The surface that this nanobody covered on bacterial ribosome-binding factor A was built mainly from helices, with a short loop and part of a strand beside them. It offered aliphatic side chains, glycines that left the backbone accessible, and charges of both signs.

Target sequence: MESNRQKKISKILQQDLADILQGAARKGGLKGIIISVSKVSVTTDLSIAKVYLSVFPSGKADEILAGIKANTPLIKHEVSQRTKNQLRRTPNFMFFIDDSLDYIEKIDKSLKGIDNPINP

Starting nanobody: QVQLVESGGGMVQPGGSLRLSCAASGFTIRGYVNSWVRRAPGKGPEWVSTIIEILNLTSYADSVKGRFTISRDNAKNTLYLQMNSLKPEDTALYYCATDGLSLGSGLSHWGQGTQVTVSS

Co-folded model of the target and the binder:
Amino acid sequence: MESNRQKKISKILQQDLADILQGAARKGGLKGIIISVSKVSVTTDLSIAKVYLSVFPSGKADEILAGIKANTPLIKHEVSQRTKNQLRRTPNFMFFIDDSLDYIEKIDKSLKGIDNPINP
Amino acid sequence: QVQLVESGGGMVQPGGSLRLSCAASGFTIRGYVNSWVRRAPGKGPEWVSTIIEILNLTSYADSVKGRFTISRDNAKNTLYLQMNSLKPEDTALYYCATDGLSLGSGLSHWGQGTQVTVSS
């Protein structure tokens, strides 16, 4: 269960990250691509933020995630400039695709549920 | 001081190729949204192409898709536009432009332009 401080920081980060990513896409004139931050989960010591992204169309998700991961230090710097009066330190970011995480999680649960003795 | 300098323009016959360069100084183009814009004689500015590194995406105007390729070289801090299968309609003064990653806080810079003339 997240603390009130974790929840507050998660909201700040979710908004700033959405603004940065949406702003980049808008400035690029990208038609039909929607990037949103569906969830941010910050660790108890506030050192790591897990960022879950939703990308439409889903076929672009892997490319966009790869770009974001390769540019994580730049994104962290941009967030730190926006939050310097609110946070002493910006957490280190880990990025995931929300739709891919749900899909992988469902597959993982299905595989773990194959403890049936007659399973091939 | 922030500066963008375009080069590589010239006169070429229809069907020919040119490669435009945009050298940046005073900032690192990686942290920006980078675009090519052109202005034909007697016409307003027309967006040509954009590269958004943090999203690993490029985009093109319909009129140049398949013929032009935007790219960059981080080591040289330089943006490129490879123009193939040039048409007389591509005759224009070509500008590079950069913009910040975030809404409302971006820095918009333009070069002086490089002339491309496509004629028989």

All structures and binding effects described here were inferred by computation, and none was observed experimentally. Residues are numbered sequentially along each chain. Each trial mutated the best binder so far, called the parent.

The first trial changed Val33 to Leu in CDR1, which, per the model, probably raised affinity. Valine had rested against the target's Ala24 and Lys27. Leucine kept only Lys27, and the binder's Arg30 lost a hydrogen bond to the backbone of target Ala70, so the contacts did not explain the gain. Leu33 was carried forward.

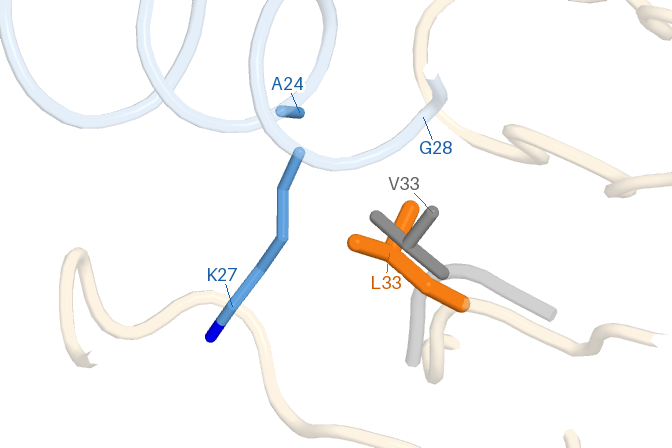
Val33 to Leu beside target Ala24, Lys27 and Gly28, with the old side chain gray, the new one orange and target residues blue. Only one of the repeated predictions is pictured each time, with dashes for its possible hydrogen bonds; the text follows the consensus of the predictions, so the two can differ.

The binder bearing Asn56 to Lys in CDR2 was predicted to underperform the parent. Asparagine had only grazed the target's Glu63 and Gly67, whereas lysine lay against Gly67 and Ala70. Nearby, the binder's Ile54 exchanged its contacts with target Ala24, Ile68 and Asn71 for one with Ile75. A long, charged side chain may have been awkward so close to this helix, and it was not kept.

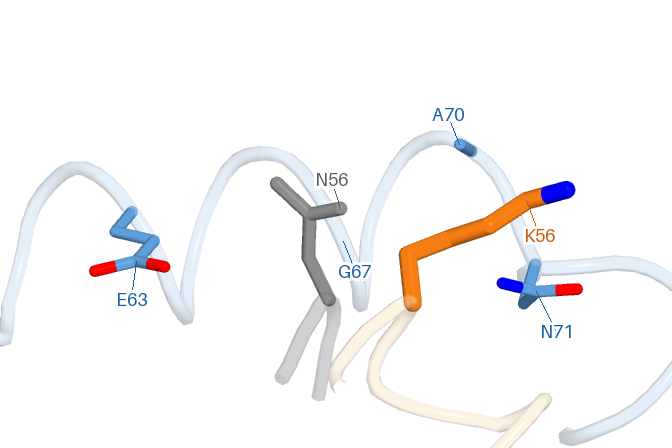
Asn56 to Lys, with target Glu63, Gly67, Ala70 and Asn71.

With Leu33 to Glu, Ile52 to Thr and Leu103 to Ile in place, the binder fell far below the parent in the predictions and could not be reliably positioned. Ile52 had covered the target's Ala24, Gly28 and Leu30, a nonpolar patch that would plausibly suit the smaller, polar threonine less well. The three effects could not be separated.

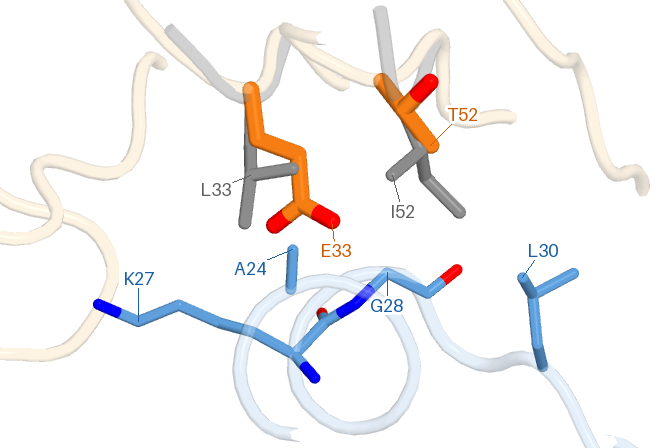
Ile52 to Thr and Leu33 to Glu, overlaid on the parent's pose near target Ala24, Lys27, Gly28 and Leu30.

Compared with the parent, the binder carrying Ile52 to Leu, Asp99 to Asn and Gly104 to Asn showed a large loss of predicted affinity. No trustworthy complex emerged. Asparagine lacked the charge behind Asp99's salt bridge to target Lys27, and leucine moved the branch point of a packed side chain. Either could have mattered, as could the loss of glycine's flexibility.

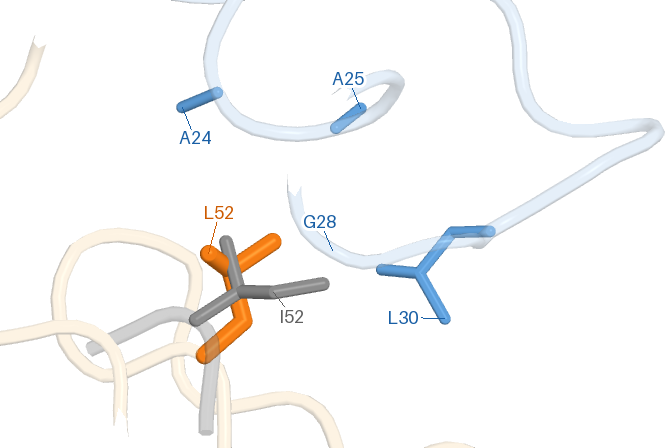
Ile52 to Leu, with target Ala24, Ala25, Gly28 and Leu30.

In the calculations, Glu53 to Leu with Ile54 to Arg appeared to compromise binding severely, leaving the binder's placement uncertain. Glu53 had bonded to target Asn71 through its backbone, which leucine could in principle also do. Ile54 had touched the target's Ala24 and Asn71 and shared a backbone hydrogen bond with Ile68. Arginine's charge may have been costly in that largely nonpolar setting, though it was not tested alone.

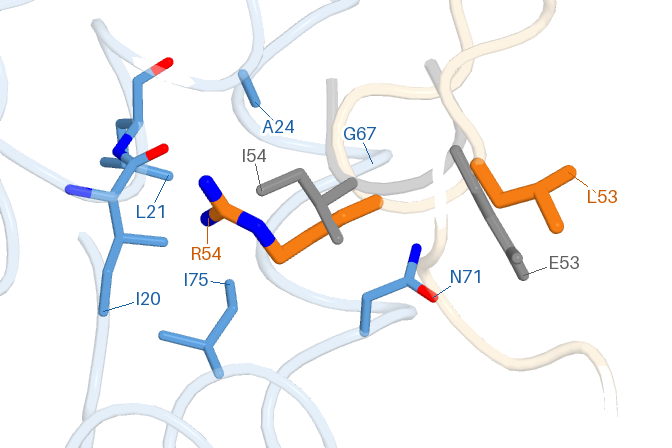
Ile54 to Arg and Glu53 to Leu, overlaid on the parent's pose near target Leu21, Ala24, Asn71 and Ile75.

Per the model, Leu33 to Tyr with Ile52 to Met probably lowered affinity a great deal. The original residues had occupied adjoining sites, one on target Lys27 and the other on Ala24, Gly28 and Leu30. A bulky ring beside a longer, unbranched chain may have fitted poorly, but there was no dependable structure to check.

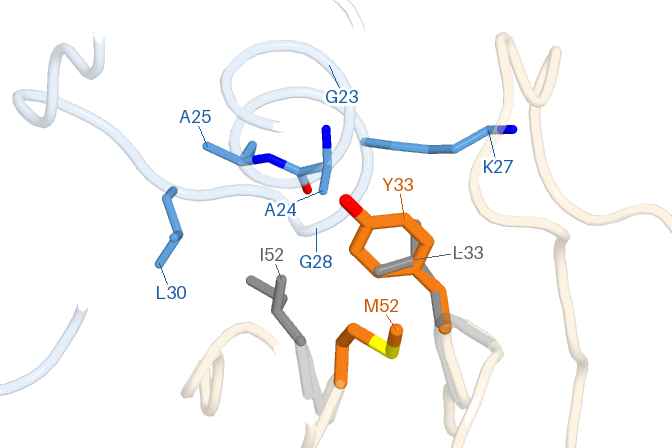
Leu33 to Tyr and Ile52 to Met, overlaid on the parent's pose near target Ala24, Lys27, Gly28 and Leu30.

The binder bearing Gly104 to Glu in CDR3 was predicted to perform like the parent. Glycine had brushed target Lys27, and glutamate found no lasting partner. An acid merely in the neighborhood of a lysine seemed to add little, and the parent was retained.

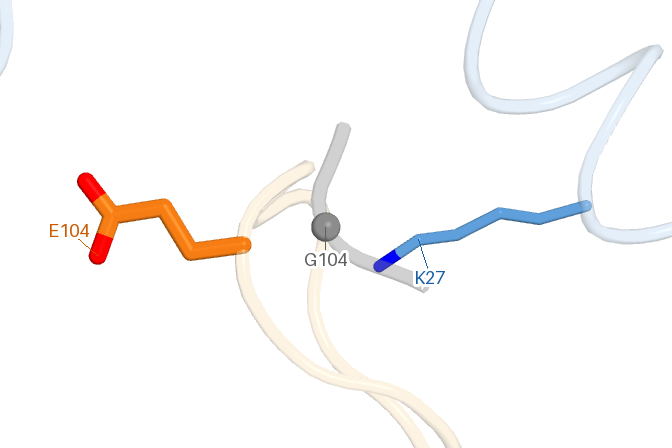
Gly104 to Glu, with target Lys27.

With Leu103 to Asp and Ser105 to Asp in place, the modelled binder outperformed the parent. Leu103 had lain against the target's Asp19 and Gly23, whereas aspartate formed salt bridges with Arg26 and Lys27. Position 105, previously without a stable contact, now put a negative charge near target Glu78. The new bridges plausibly outweighed that repulsion, although neither mutation was isolated. Both were carried forward.

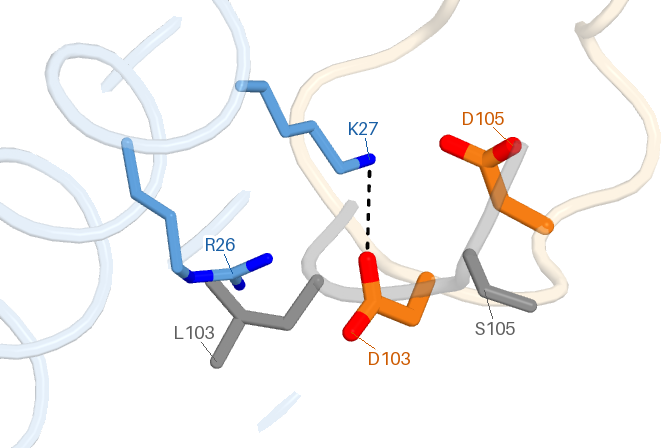
Leu103 to Asp and Ser105 to Asp, with target Arg26 and Lys27 and the old binder overlaid on the new pose.

Relative to this new parent, the binder carrying Leu33 to Val, Leu101 to Tyr and Asp103 to Pro showed a steep drop in computed affinity and had no well-defined binding mode. Valine restored the starting residue, and tyrosine replaced a leucine lying on target Leu74 and Glu78. Proline removed the acid paired with target Arg26 and Lys27 and would also have constrained the loop, making it a plausible but unproven cause.

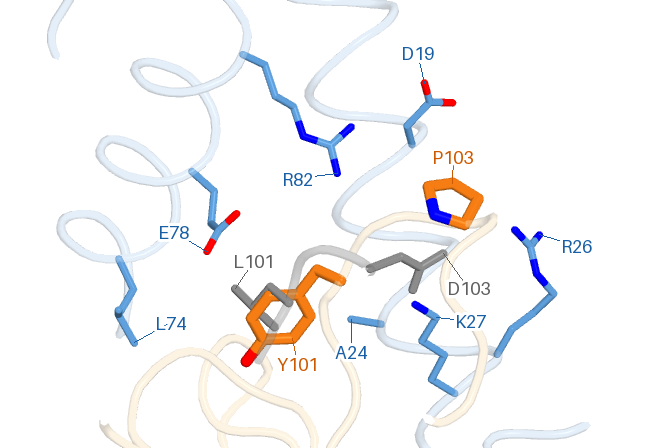
Leu101 to Tyr and Asp103 to Pro, with target Arg26, Lys27, Leu74 and Glu78.

Ile54 to Lys with Asp103 to Glu appeared, in the calculations, to weaken binding greatly, and the complex could not be modelled with confidence. As with arginine earlier, a positive charge replaced the hydrocarbon next to target Ala24. Glutamate preserved the charge at 103, but its extra methylene may have misaligned the salt bridges.

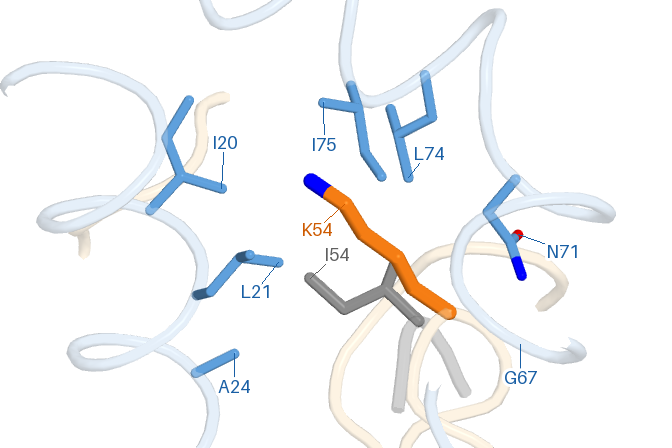
Ile54 to Lys, overlaid on the parent's pose near target Leu21, Ala24, Asn71 and Ile75.

According to the model, Ile52 to Asn, Glu53 to Gln and Leu55 to Trp together probably cut affinity sharply. No reliable arrangement was found. Leu55 had nestled among the target's Ala24, Ala25, Ile35, Ile64 and Ile68, a hydrophobic site perhaps too small for tryptophan. Asparagine at 52 also brought a polar group to the adjacent nonpolar patch.

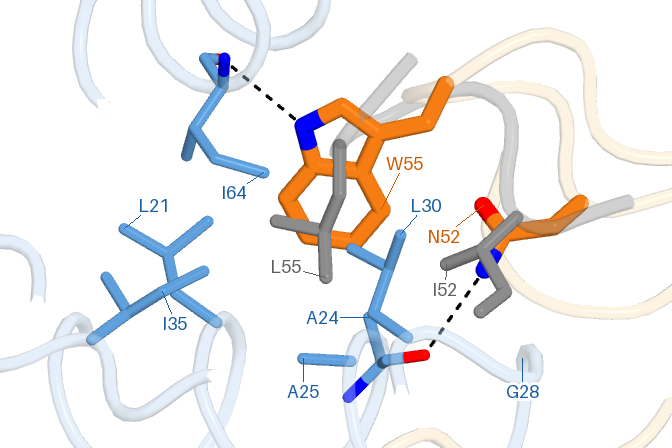
Leu55 to Trp and Ile52 to Asn, with target Ala24, Ala25, Leu30, Ile35 and Ile64.

The binder bearing Ile54 to Leu and Ser59 to Gly was predicted to underperform the parent by a wide margin. Leucine kept the backbone bond to target Ile68 but shifted from Ala24 and Asn71 to Leu21 and Ile75. Glycine lost serine's hydrogen bond to the backbone of target Gly28 and only skimmed Leu30. The binder's Glu53 also stopped packing against target Asn71. Either the missing hydroxyl or the repacking could have caused the decline.

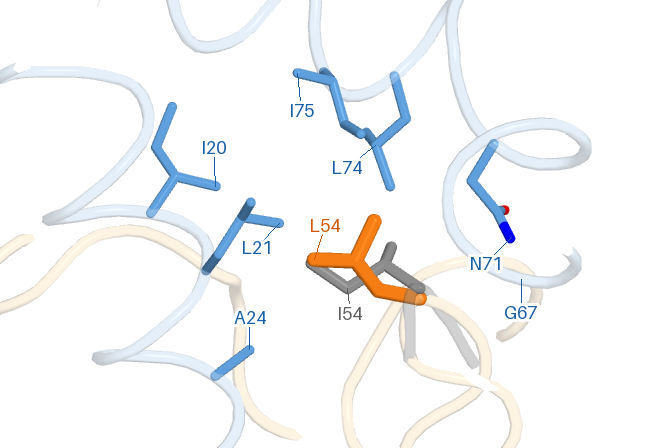
Ile54 to Leu, with target Leu21, Ala24, Asn71 and Ile75.

With Leu33 to Asn, Leu55 to Trp and Asn56 to Thr in place, the binder fared far worse than the parent in the model, and its position was unresolved. Tryptophan may again have crowded the hydrophobic site. However, Leu33's contact with target Lys27 and the hydrogen bond that Asn56 now made to the backbone of target Glu63 were also at stake.

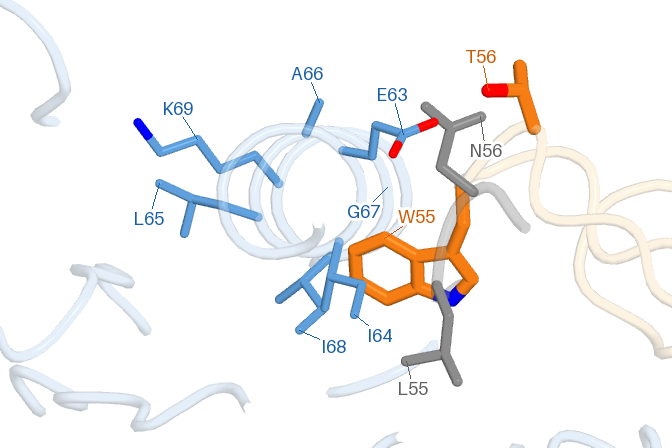
Leu55 to Trp and Asn56 to Thr, overlaid on the parent's pose near target Glu63, Ile64, Gly67 and Ile68.

Compared with the parent, the binder carrying Asp99 to Glu showed a loss of predicted affinity. Glutamate still touched target Lys27 but no longer formed the salt bridge. Since the charge was unchanged, this single mutation suggested that the ion pair depended on side-chain length. Asp99 stayed.

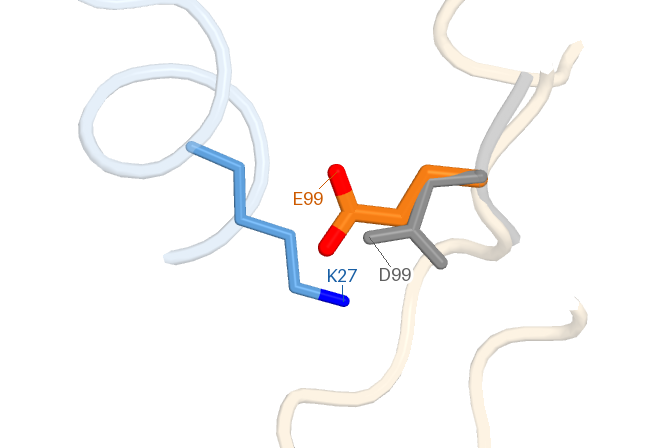
Asp99 to Glu, with target Lys27.

In the calculations, Leu33 to Phe, Asn56 to Glu and Leu57 to Ile together appeared to impair binding heavily, and no credible complex resulted. The replaced residues had met target Lys27, the Glu63 backbone, and Leu30 and Ile64, respectively. A bulkier ring, an acid near Glu63 or altered branching could each have contributed.

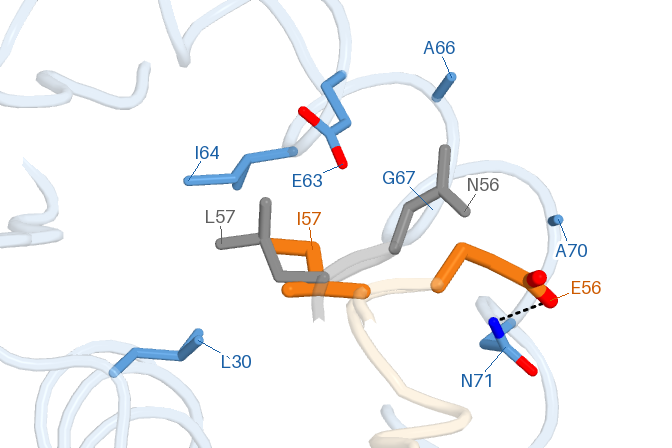
Leu57 to Ile and Asn56 to Glu, with target Leu30, Glu63, Ile64 and Gly67.

Per the model, Asn56 to Gly, Leu101 to Tyr and Leu107 to Arg together probably boosted affinity. Arginine formed a salt bridge with target Glu78, where leucine had lacked a consistent partner. Tyrosine kept the contact with Glu78 and traded target Leu74 for Ile20 and Ala24. Glycine gave up the bond to target Glu63 and lightly met Gly67 and Asn71.

Elsewhere, the binder's Trp47, Glu53 and Ile54 gained contacts with target Gly29, Leu74 and Ile75, respectively. Packing against target Asn71 and the backbone bond to Ile68 were lost, so neither seemed essential. The new ion pair and the ring's broader reach may both have helped, but no mutation could be credited alone. All three were kept.

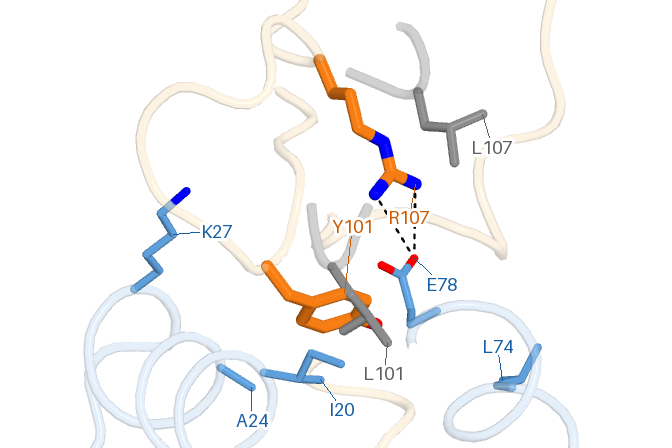
Leu101 to Tyr and Leu107 to Arg, with target Ile20, Ala24, Leu74 and Glu78.

This binder was the best overall, predicted to far surpass the starting nanobody, with a confidently modelled interface. It had acquired Leu33, Gly56, Tyr101, Asp103, Asp105 and Arg107.

Final nanobody: QVQLVESGGGMVQPGGSLRLSCAASGFTIRGYLNSWVRRAPGKGPEWVSTIIEILGLTSYADSVKGRFTISRDNAKNTLYLQMNSLKPEDTALYYCATDGYSDGDGRSHWGQGTQVTVSS

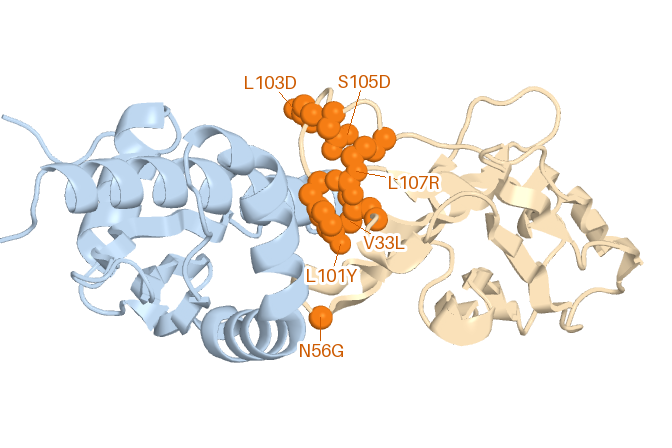
The whole final complex, with the target pale blue, the binder pale orange and the side chains that differ from the start as orange spheres.

Against this target, the predictions favored an aliphatic CDR2 and a precisely charged CDR3. The binder's Ile52, Ile54, Leu55 and Leu57 covered the nonpolar surface around target Ala24, Leu30, Ile35, Ile68 and Ile75, while its Ser59 bonded to the target's Gly28 backbone. Short acids at binder positions 99 and 103 paired with target Lys27, the latter also with Arg26, and arginine at 107 complemented target Glu78. Leucine was preferred to valine at 33, and the best design accommodated glycine at 56 and an aromatic ring at 101. The predictions disfavored lysine at 56 and a longer acid at 99. Less certainly, because these mutations came only in combinations, they argued against polar residues at 52, positive charges at 54, and bulky rings at 33 or 55.